Swapping residues in a minibinder for a DUF892 family protein

The target is a DUF892 family protein from Chitinophagaceae.

Target sequence: MGRTQHFFEYQAMLASEYADLDPQRLLRLGAMVARNALASVKAPLASAKYSPYRELLELTVDTLSIAGNDLRAPRPPVIDQCQKELTAAHSKFSRKSKVVDEGKKQLADCTALLLQVIYYLKTEDPLYIIGMLDAIHQLDTHVLAGYQDQLALIARLKKFLKI

Starting minibinder sequence: MDIEELKKMDIKDSEKFFEALIKFNLSEFAIFVHQISDEVKKEVSKVILKQLKKKDKKIYEENKKKYKKAKNSEEIRHINLEIFKKNKSLLKQ

Predicted starting complex, target first:
Amino acid sequence: MGRTQHFFEYQAMLASEYADLDPQRLLRLGAMVARNALASVKAPLASAKYSPYRELLELTVDTLSIAGNDLRAPRPPVIDQCQKELTAAHSKFSRKSKVVDEGKKQLADCTALLLQVIYYLKTEDPLYIIGMLDAIHQLDTHVLAGYQDQLALIARLKKFLKI
Amino acid sequence: MDIEELKKMDIKDSEKFFEALIKFNLSEFAIFVHQISDEVKKEVSKVILKQLKKKDKKIYEENKKKYKKAKNSEEIRHINLEIFKKNKSLLKQ
């Protein structure tokens, strides 16, 4: 139910908002995808090892949601601190370990995704939206089997962005 | 190898640096290029151009012109990202 609901919301947003490459609509897409990515790492964030990162990820997604809903509002200043902490977290999650840890891999992909959306918010460079889609692909490979329709949508989005 | 290890590499050893760089996916490369200094962004562009020249002179010339027209480090970052996105298969040959 939850993963299927998030993908349908993602697809509906693409179908309804994408024709014009509007920066506000692209940021809204990023914010929605960010929330879906957070939902997909709920299990590792429940563990004692990774639960300390839950607040950072929730704050980041909530901040991006605010930014995605109103482009006219000033960029939330907390996003700079979120970016700094996510950068450190991503570095930690990306380090190779001797023991296979799928939760760590999923968190690395999730933080990489959140950073792409933040970079888009700060630069409006559409290549960061493509980086976000790349991060979804990595995350989906580990979490969301059978997402081939989502990969087709991602491919169409990349073509539409002419990148 | 991870992004922090790549940041520590000697970029003047351009072949070794490139061998490490090309193994990253786009999202990892985007994080790397966003975090590095303006000076390092320019050094990355030189490494990428050198490799493009080995693979395809037309693509090399097109991107060399883009870098020449770049007005600031943000445009250099964009070109670095664009080349990586569009030409990764060519660069890995």
């Amino acid at each position: 139910m939850g993963r299927t609901q998030h993908f349908f919301e993602y697809q509906a947003m693409l179908a309804s908002e994408y024709a014009d490459l509007d920066p506000q609509r692209l940021l809204r897409l990023g914010a929605m995808v960010a929330r879906n990515a957070l939902a997909s790492v709920k299990a590792p964030l429940a563990s004692a090892k990774y639960s300390p990162y839950r607040e950072l990820l929730e704050l980041t997604v909530d901040t991006l949601s605010i930014a995605g809903n109103d482009l006219r509002a000033p960029r939330p200043p907390v996003i700079d601190q979120c970016q700094k902490e996510l950068t450190a977290a991503h570095s930690k999650f990306s380090r190779k370990s001797k023991v296979v840890d799928e939760g760590k891999k999923q968190l690395a992909d999730c933080t990489a995704l959140l950073l792409q959306v933040i970079y888009y918010l700060k630069t409006e460079d559409p290549l960061y939206i493509i980086g976000m889609l790349d991060a979804i692909h990595q995350l989906d490979t580990h979490v969301l089997a059978g997402y081939q329709d989502q990969l087709a949508l991602i491919a169409r989005l990349k073509k539409f962005l002419k990148i | 190898m991870d992004i922090e290890e790549l940041k520590k590499m000697d970029i003047k050893d351009s072949e070794k640096f490139f061998e490490a760089l090309i193994k990253f996916n786009l999202s990892e490369f985007a994080i790397f290029v966003h975090q590095i200094s303006d000076e390092v962004k320019k050094e990355v562009s030189k490494v990428i151009l050198k490799q493009l020249k080995k693979k395809d002179k037309k693509i090399y010339e097109e991107n060399k012109k883009k870098y020449k027209k770049a007005k600031n480090s943000e445009e250099i970052r964009h070109i670095n990202l664009e080349i990586f996105k569009k030409n990764k298969s060519l660069l890995k040959q």

Every structure and outcome here is a computed prediction, and none is a measurement.

Trial 1. What does D2Y/E82K do to the starting design?

Result: Predicted affinity decreases sharply. The binder's loop residue Asp2 rests against target Ser94. Tyr2 keeps that contact, reaches Arg95 and Lys96, and hydrogen-bonds to the Lys96 backbone. Binder position 82, in helix 6, only grazes target Leu127 as either Glu or Lys. The contacts do not explain the loss, though both swaps remove negative charge. The starting design remains the running best.

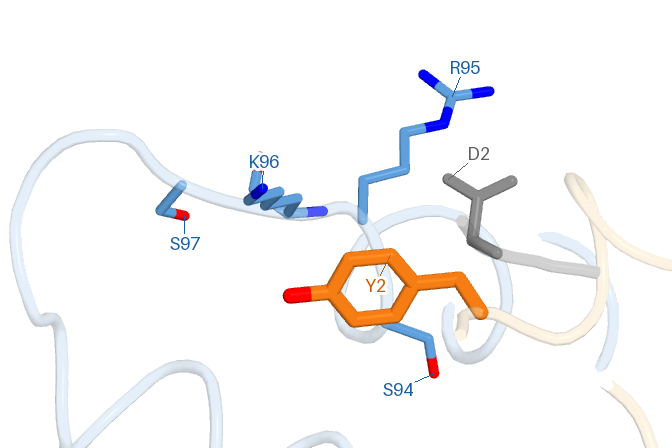
D2Y beside target Ser94, Arg95 and Lys96, with the old side chain gray, the new one orange and target residues blue. The close-ups each come from a single predicted structure, whose polar contacts are dashed; the text follows the consensus of the predictions, so the two can differ.

Trial 2. How does D2L/S27W fare?

Result: It is strongly disfavored by the calculation, which finds no reliable binding pose. The binder's Ser27, in helix 3, lies against target Asp134 and Ala135. Its backbone hydrogen-bonds to Gln116 and Asp134, and its hydroxyl also bonds to Asp134. Tryptophan lacks that hydroxyl and may be too large for so close an approach, but the Leu2 swap could contribute too.

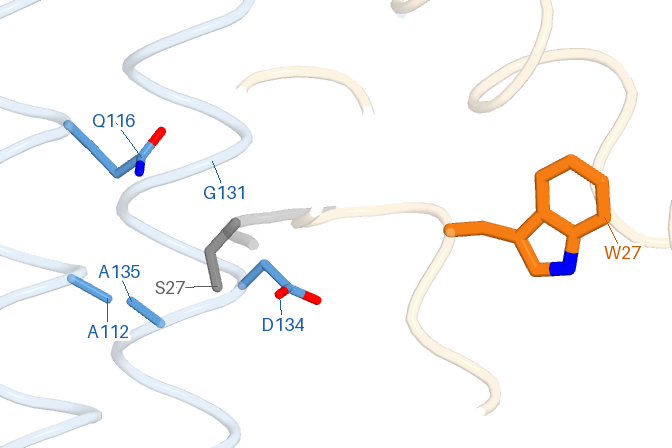
S27W overlaid on the earlier pose, near target Gln116, Asp134 and Ala135.

Trial 3. What follows from I31L/R77Y, in helices 3 and 6?

Result: The pair underperforms badly in silico, and its placement becomes uncertain. Binder Ile31 nestles against target His90, Ala112 and Leu115. Binder Arg77 contacts target Thr123 and Tyr128, hydrogen-bonds to Tyr128 and forms a salt bridge with Asp125. Leucine branches differently from isoleucine, while tyrosine replaces a flexible, charged chain with a rigid ring. Either could spoil the fit.

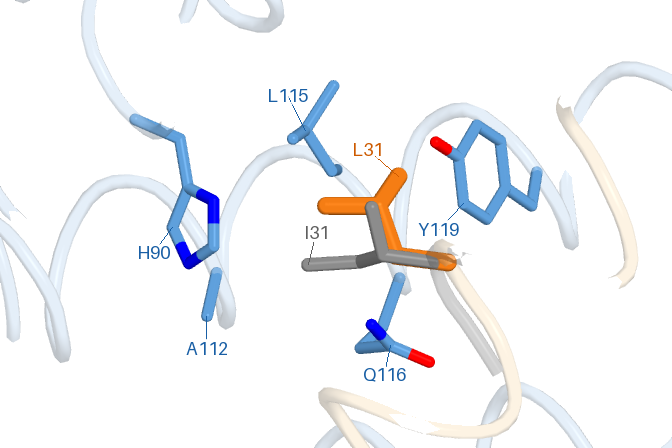
I31L overlaid on the earlier pose, near target His90, Ala112 and Leu115.

Trial 4. Where does H34N/K88R leave the design?

Result: It is far inferior by the score, with no trustworthy pose. The binder's His34, in helix 3, lies against target Tyr119 and Tyr128 and hydrogen-bonds to the latter. Binder Lys88, in helix 6, has no lasting target contact. That makes position 34 the likelier cause, although this pair cannot establish it.

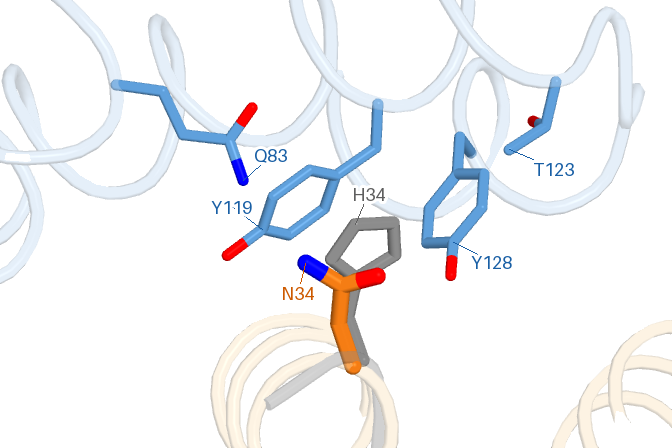
H34N overlaid on the earlier pose, near target Tyr119 and Tyr128.

Trial 5. What happens with S27P/A30F, both in helix 3?

Result: Predicted affinity decreases steeply, and the binder finds no definite position. Proline has neither the hydroxyl nor the backbone NH that binder Ser27 offers to target Asp134. Binder Ala30 sits directly against target Tyr128, where a phenyl ring may not fit. Both explanations are plausible, and the trial cannot separate them.

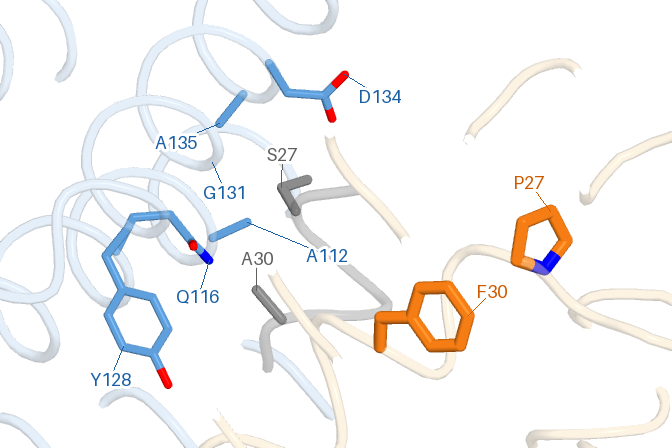
S27P/A30F overlaid on the earlier pose, near target Gln116, Tyr128 and Asp134.

Trial 6. How does A30G/E82N compare with the running best?

Result: The calculation disfavors it heavily and yields no dependable complex. Glycine removes the methyl group that binder Ala30 sets against target Tyr128, and it tends to loosen helices. Binder Glu82 only skims target Leu127, so position 30 is the more natural suspect, though again unproven.

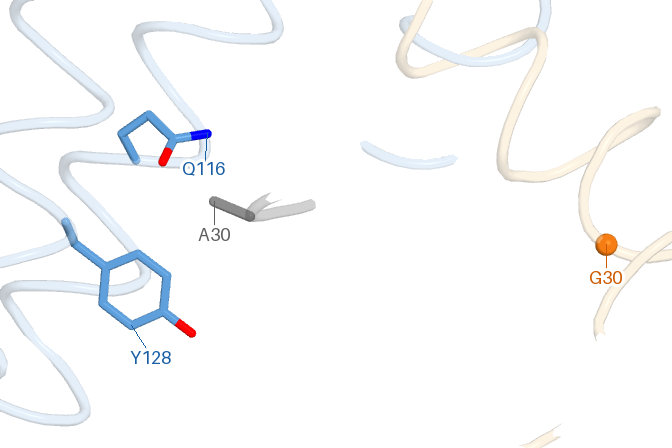
A30G overlaid on the earlier pose, near target Gln116 and Tyr128.

Trial 7. What does H34N do alone?

Result: It underperforms by a wide margin in silico, again without a reliable pose. The loss in trial 4 therefore does not require K88R. Asparagine can still form hydrogen bonds, but it offers less surface than histidine to target Tyr119 and Tyr128. In this sequence, the binder may depend on that extra packing.

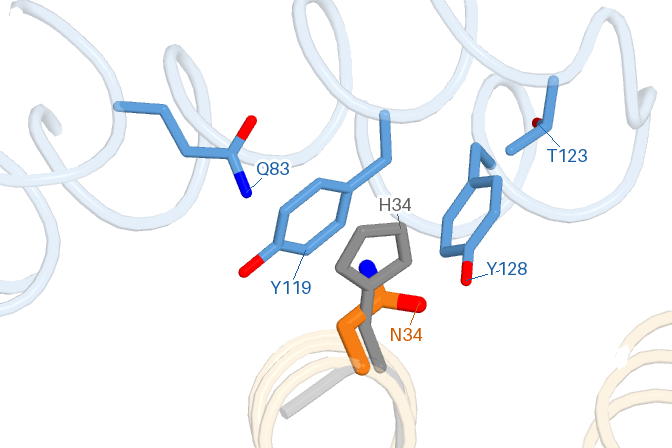
The single swap H34N overlaid on the earlier pose, near target Tyr119, Thr123 and Tyr128.

Trial 8. What is the effect of I3R, in helix 1?

Result: Predicted affinity decreases greatly, and the docking becomes uncertain. Binder Ile3 only brushes target His90, too little contact to explain the outcome. Putting a charged side chain in place of a hydrophobic one may disturb the binder's own packing.

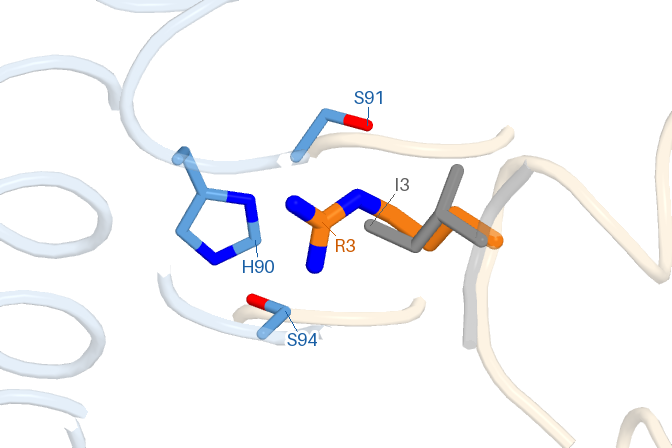
I3R overlaid on the earlier pose, near target His90, Ser91 and Ser94.

Trial 9. How does the design respond to S27E/R77A?

Result: It is much inferior by the score and has no convincing pose. Glu27 would bring a negative charge to where the binder's serine hydrogen-bonds with target Asp134, which is also negative. Ala77 is too short to keep the arginine's links to target Asp125 and Tyr128. Repulsion at position 27 is a reasonable guess, but neither swap is isolated.

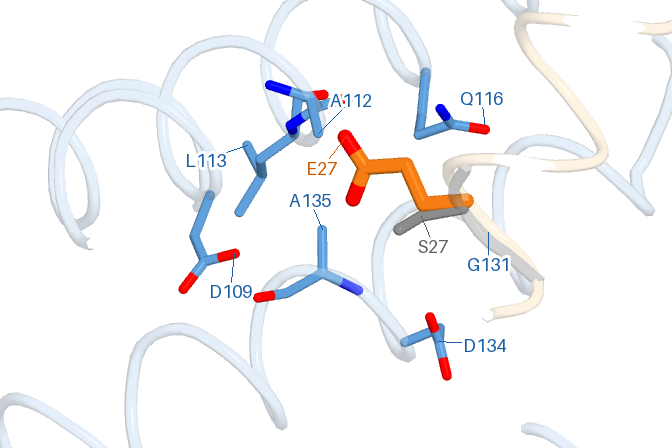
S27E overlaid on the earlier pose, near target Gln116, Gly131 and Asp134.

Trial 10. What comes of F18H, in helix 2?

Result: The swap is strongly disfavored by the calculation, and no pose can be trusted. Binder Phe18 makes no persistent contact with the target, so the interface offers no explanation. Its ring may help hold the binder's helices together, a job less suited to the more polar histidine.

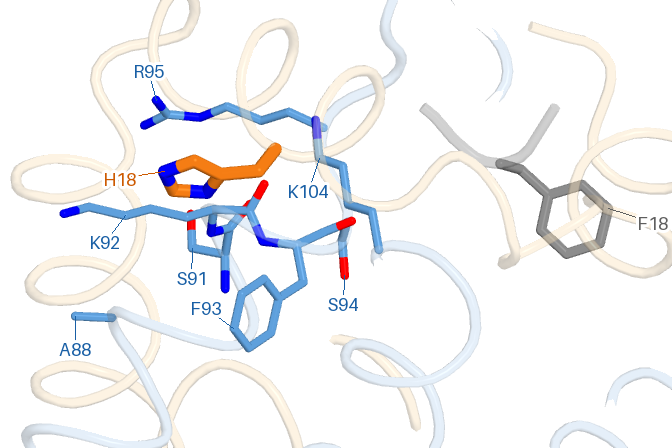
F18H overlaid on the earlier pose, with target Ser91, Ser94 and Arg95.

Trial 11. What does N25S do in the loop before helix 3?

Result: Predicted affinity increases. Binder Asn25 only grazes target Asp134 and Gln138, whereas Ser25 hydrogen-bonds to Asp134. The short side chain apparently places its hydroxyl well for the carboxylate that binder Ser27 already engages. The N25S design becomes the running best.

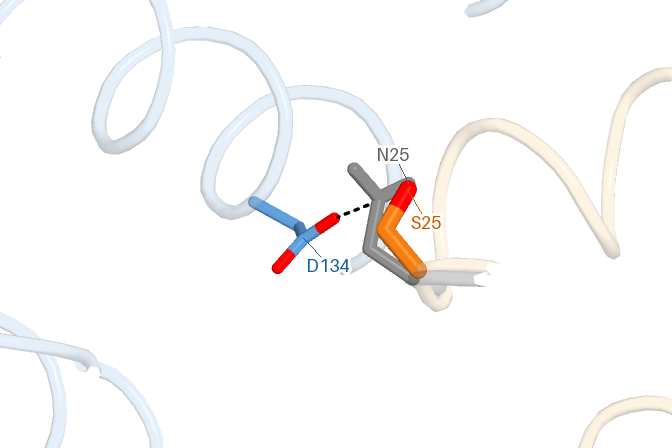
N25S beside target Asp134, with the old binder overlaid on the new pose.

Trial 12. What happens when N80V, in helix 6, is added?

Result: It underperforms the running best severely in silico. Neither Asn80 nor Val80 holds a target contact, yet the binder shifts. Its Ser27 gains contact with target Gly131, and its Ala30 with target Leu127. Meanwhile binder Leu26 leaves Gly131, and binder Arg77 loses its hydrogen bond and packing with target Tyr128. The effect is presumably indirect, perhaps through altered packing of helix 6. The swap is dropped.

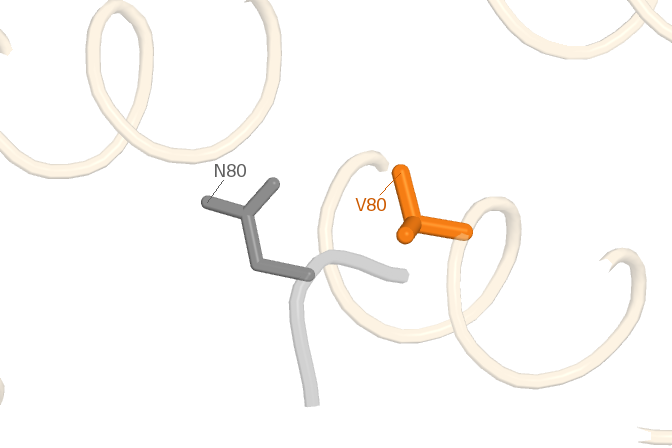
N80V with the old binder overlaid on the new pose and no target residue close enough to draw.

Trial 13. How does H34N/K85Y fare on the running best?

Result: It is far superior by the score. In helix 6, binder Lys85 contacts only target Ile130, while Tyr85 spreads across Leu127, Ile130 and Gly131. A broad ring suits this nonpolar patch, where glycine leaves room for a close approach. Binder Asn34 loses histidine's packing on target Tyr128 but keeps the hydrogen bond to it and the contact with Tyr119.

Elsewhere, binder Ser27 now presses against target Gln116, and binder Gln35 meets target Thr87. Binder Leu26 withdraws from Ile130 and Gly131, and binder Arg77 loses its salt bridge with Asp125. Since H34N alone fared poorly, Tyr85 is the likelier source of the gain. However, K85Y is not tested alone, and Ser25 is now present as well. Both swaps join N25S in the running best.

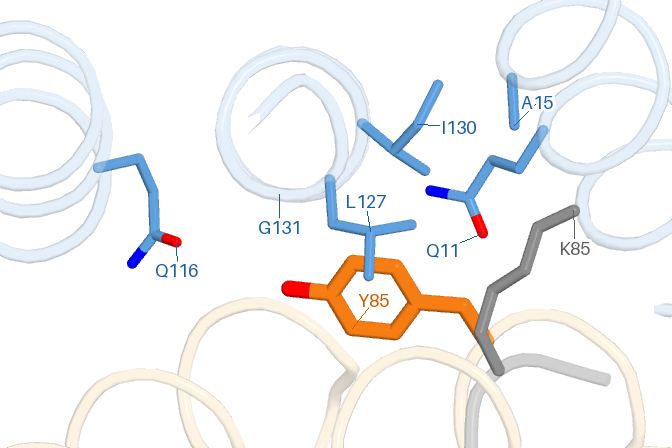
K85Y beside target Leu127, Ile130 and Gly131.

Trial 14. What difference does R77K make?

Result: Predicted affinity is essentially unchanged. Binder Arg77 hydrogen-bonds to target Tyr128, while Lys77 keeps the charge but only skims that residue. The bond seems to add little in this design. The running best retains arginine.

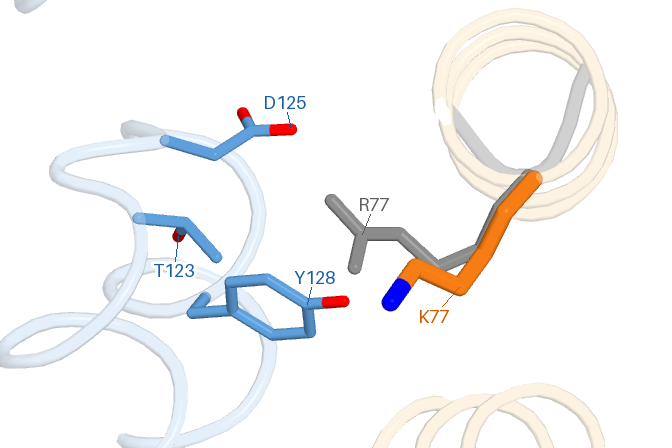
R77K near target Thr123, Asp125 and Tyr128.

Trial 15. What does I3Y/E28N do, in helices 1 and 3?

Result: The pair is heavily disfavored by the calculation and leaves the pose unresolved. Binder Ile3 and Glu28 each make only glancing contact with target His90, so lost contacts hardly account for it. Together with trial 8, this suggests that Ile3 has a structural role, although E28N could be responsible here.

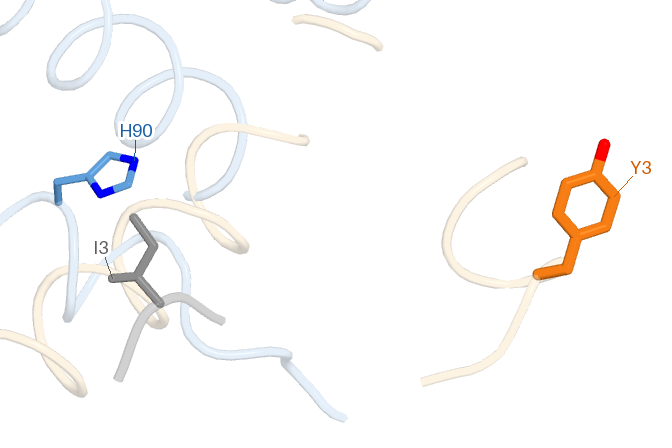
I3Y overlaid on the earlier pose, near target His90.

Trial 16. How does I31L/R77Y behave on the present running best?

Result: Predicted affinity again decreases sharply, with no reliable pose. Binder Ile31 still fits against target His90, Ala112 and Leu115, but binder Arg77 now offers only its Tyr128 hydrogen bond, which trial 14 suggests is dispensable. Suspicion moves toward the shape of Leu31, though a bulky Tyr77 could cause trouble of its own.

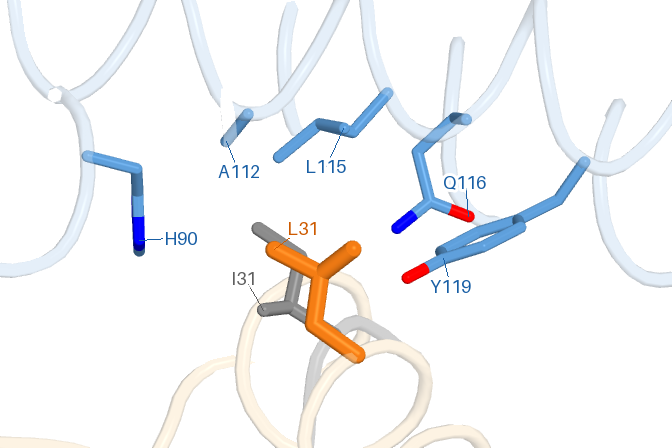
I31L near target His90, Ala112, Leu115 and Tyr119.

Trial 17. What is the effect of R77L?

Result: It is about level by the score. Binder Leu77 has neither arginine's charge nor its hydrogen bond, and only brushes target Tyr128. Neither feature appears necessary here, which strengthens the suspicion about I31L without confirming it. The running best is unchanged.

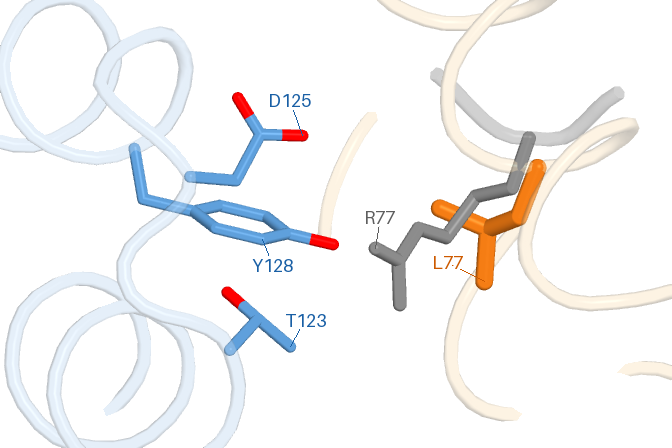
R77L near target Thr123, Asp125 and Tyr128.

The overall best design, from trial 13, carries N25S/H34N/K85Y. It far outperforms the starting design in silico, and its interface is predicted with confidence.

Final sequence: MDIEELKKMDIKDSEKFFEALIKFSLSEFAIFVNQISDEVKKEVSKVILKQLKKKDKKIYEENKKKYKKAKNSEEIRHINLEIFYKNKSLLKQ

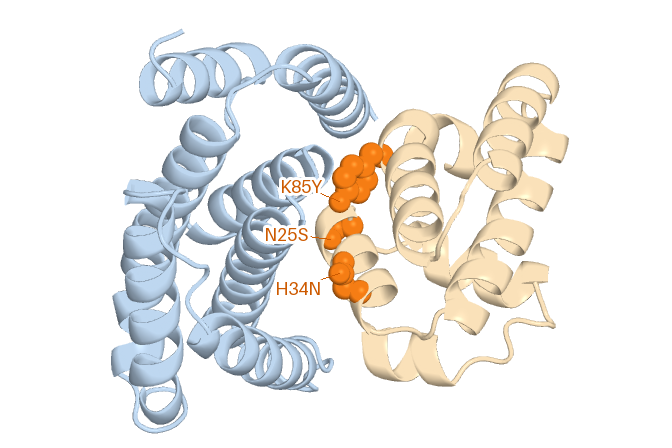
The whole final complex, with the target pale blue, the binder pale orange and the side chains that differ from the start as orange spheres.

Against this target, the predictions favor an interface carried by binder helices 3 and 6. Target Asp134 takes hydrogen bonds from the backbone of binder Leu26 and from Ser27, whose backbone also engages Gln116. Small hydroxyl side chains suit this area. Serine is favored at 25, although its own bond is not among the final design's steady contacts, and every pair placing Trp, Pro or Glu at 27 fares poorly.

The predictions also favor keeping a small Ala30 against target Tyr128 and a branched, hydrophobic Ile31 against His90, Ala112 and Leu115, though both are tested only in pairs. Position 34 suits a polar side chain that bonds to Tyr128 and touches Tyr119, with asparagine favored only alongside Ser25 and Tyr85. In helix 6, the favored arrangement has His78 bonding to target Asp125, Leu81 against Tyr128, and an aromatic ring at 85 covering Leu127, Ile130 and Gly131. Position 77 accepts Arg, Lys or Leu.

Finally, the predictions argue against treating binder residues with little target contact as free to change. Single swaps at Ile3, Phe18 and Asn80 each bring a large computed loss, possibly by disturbing the fold that presents the two helices.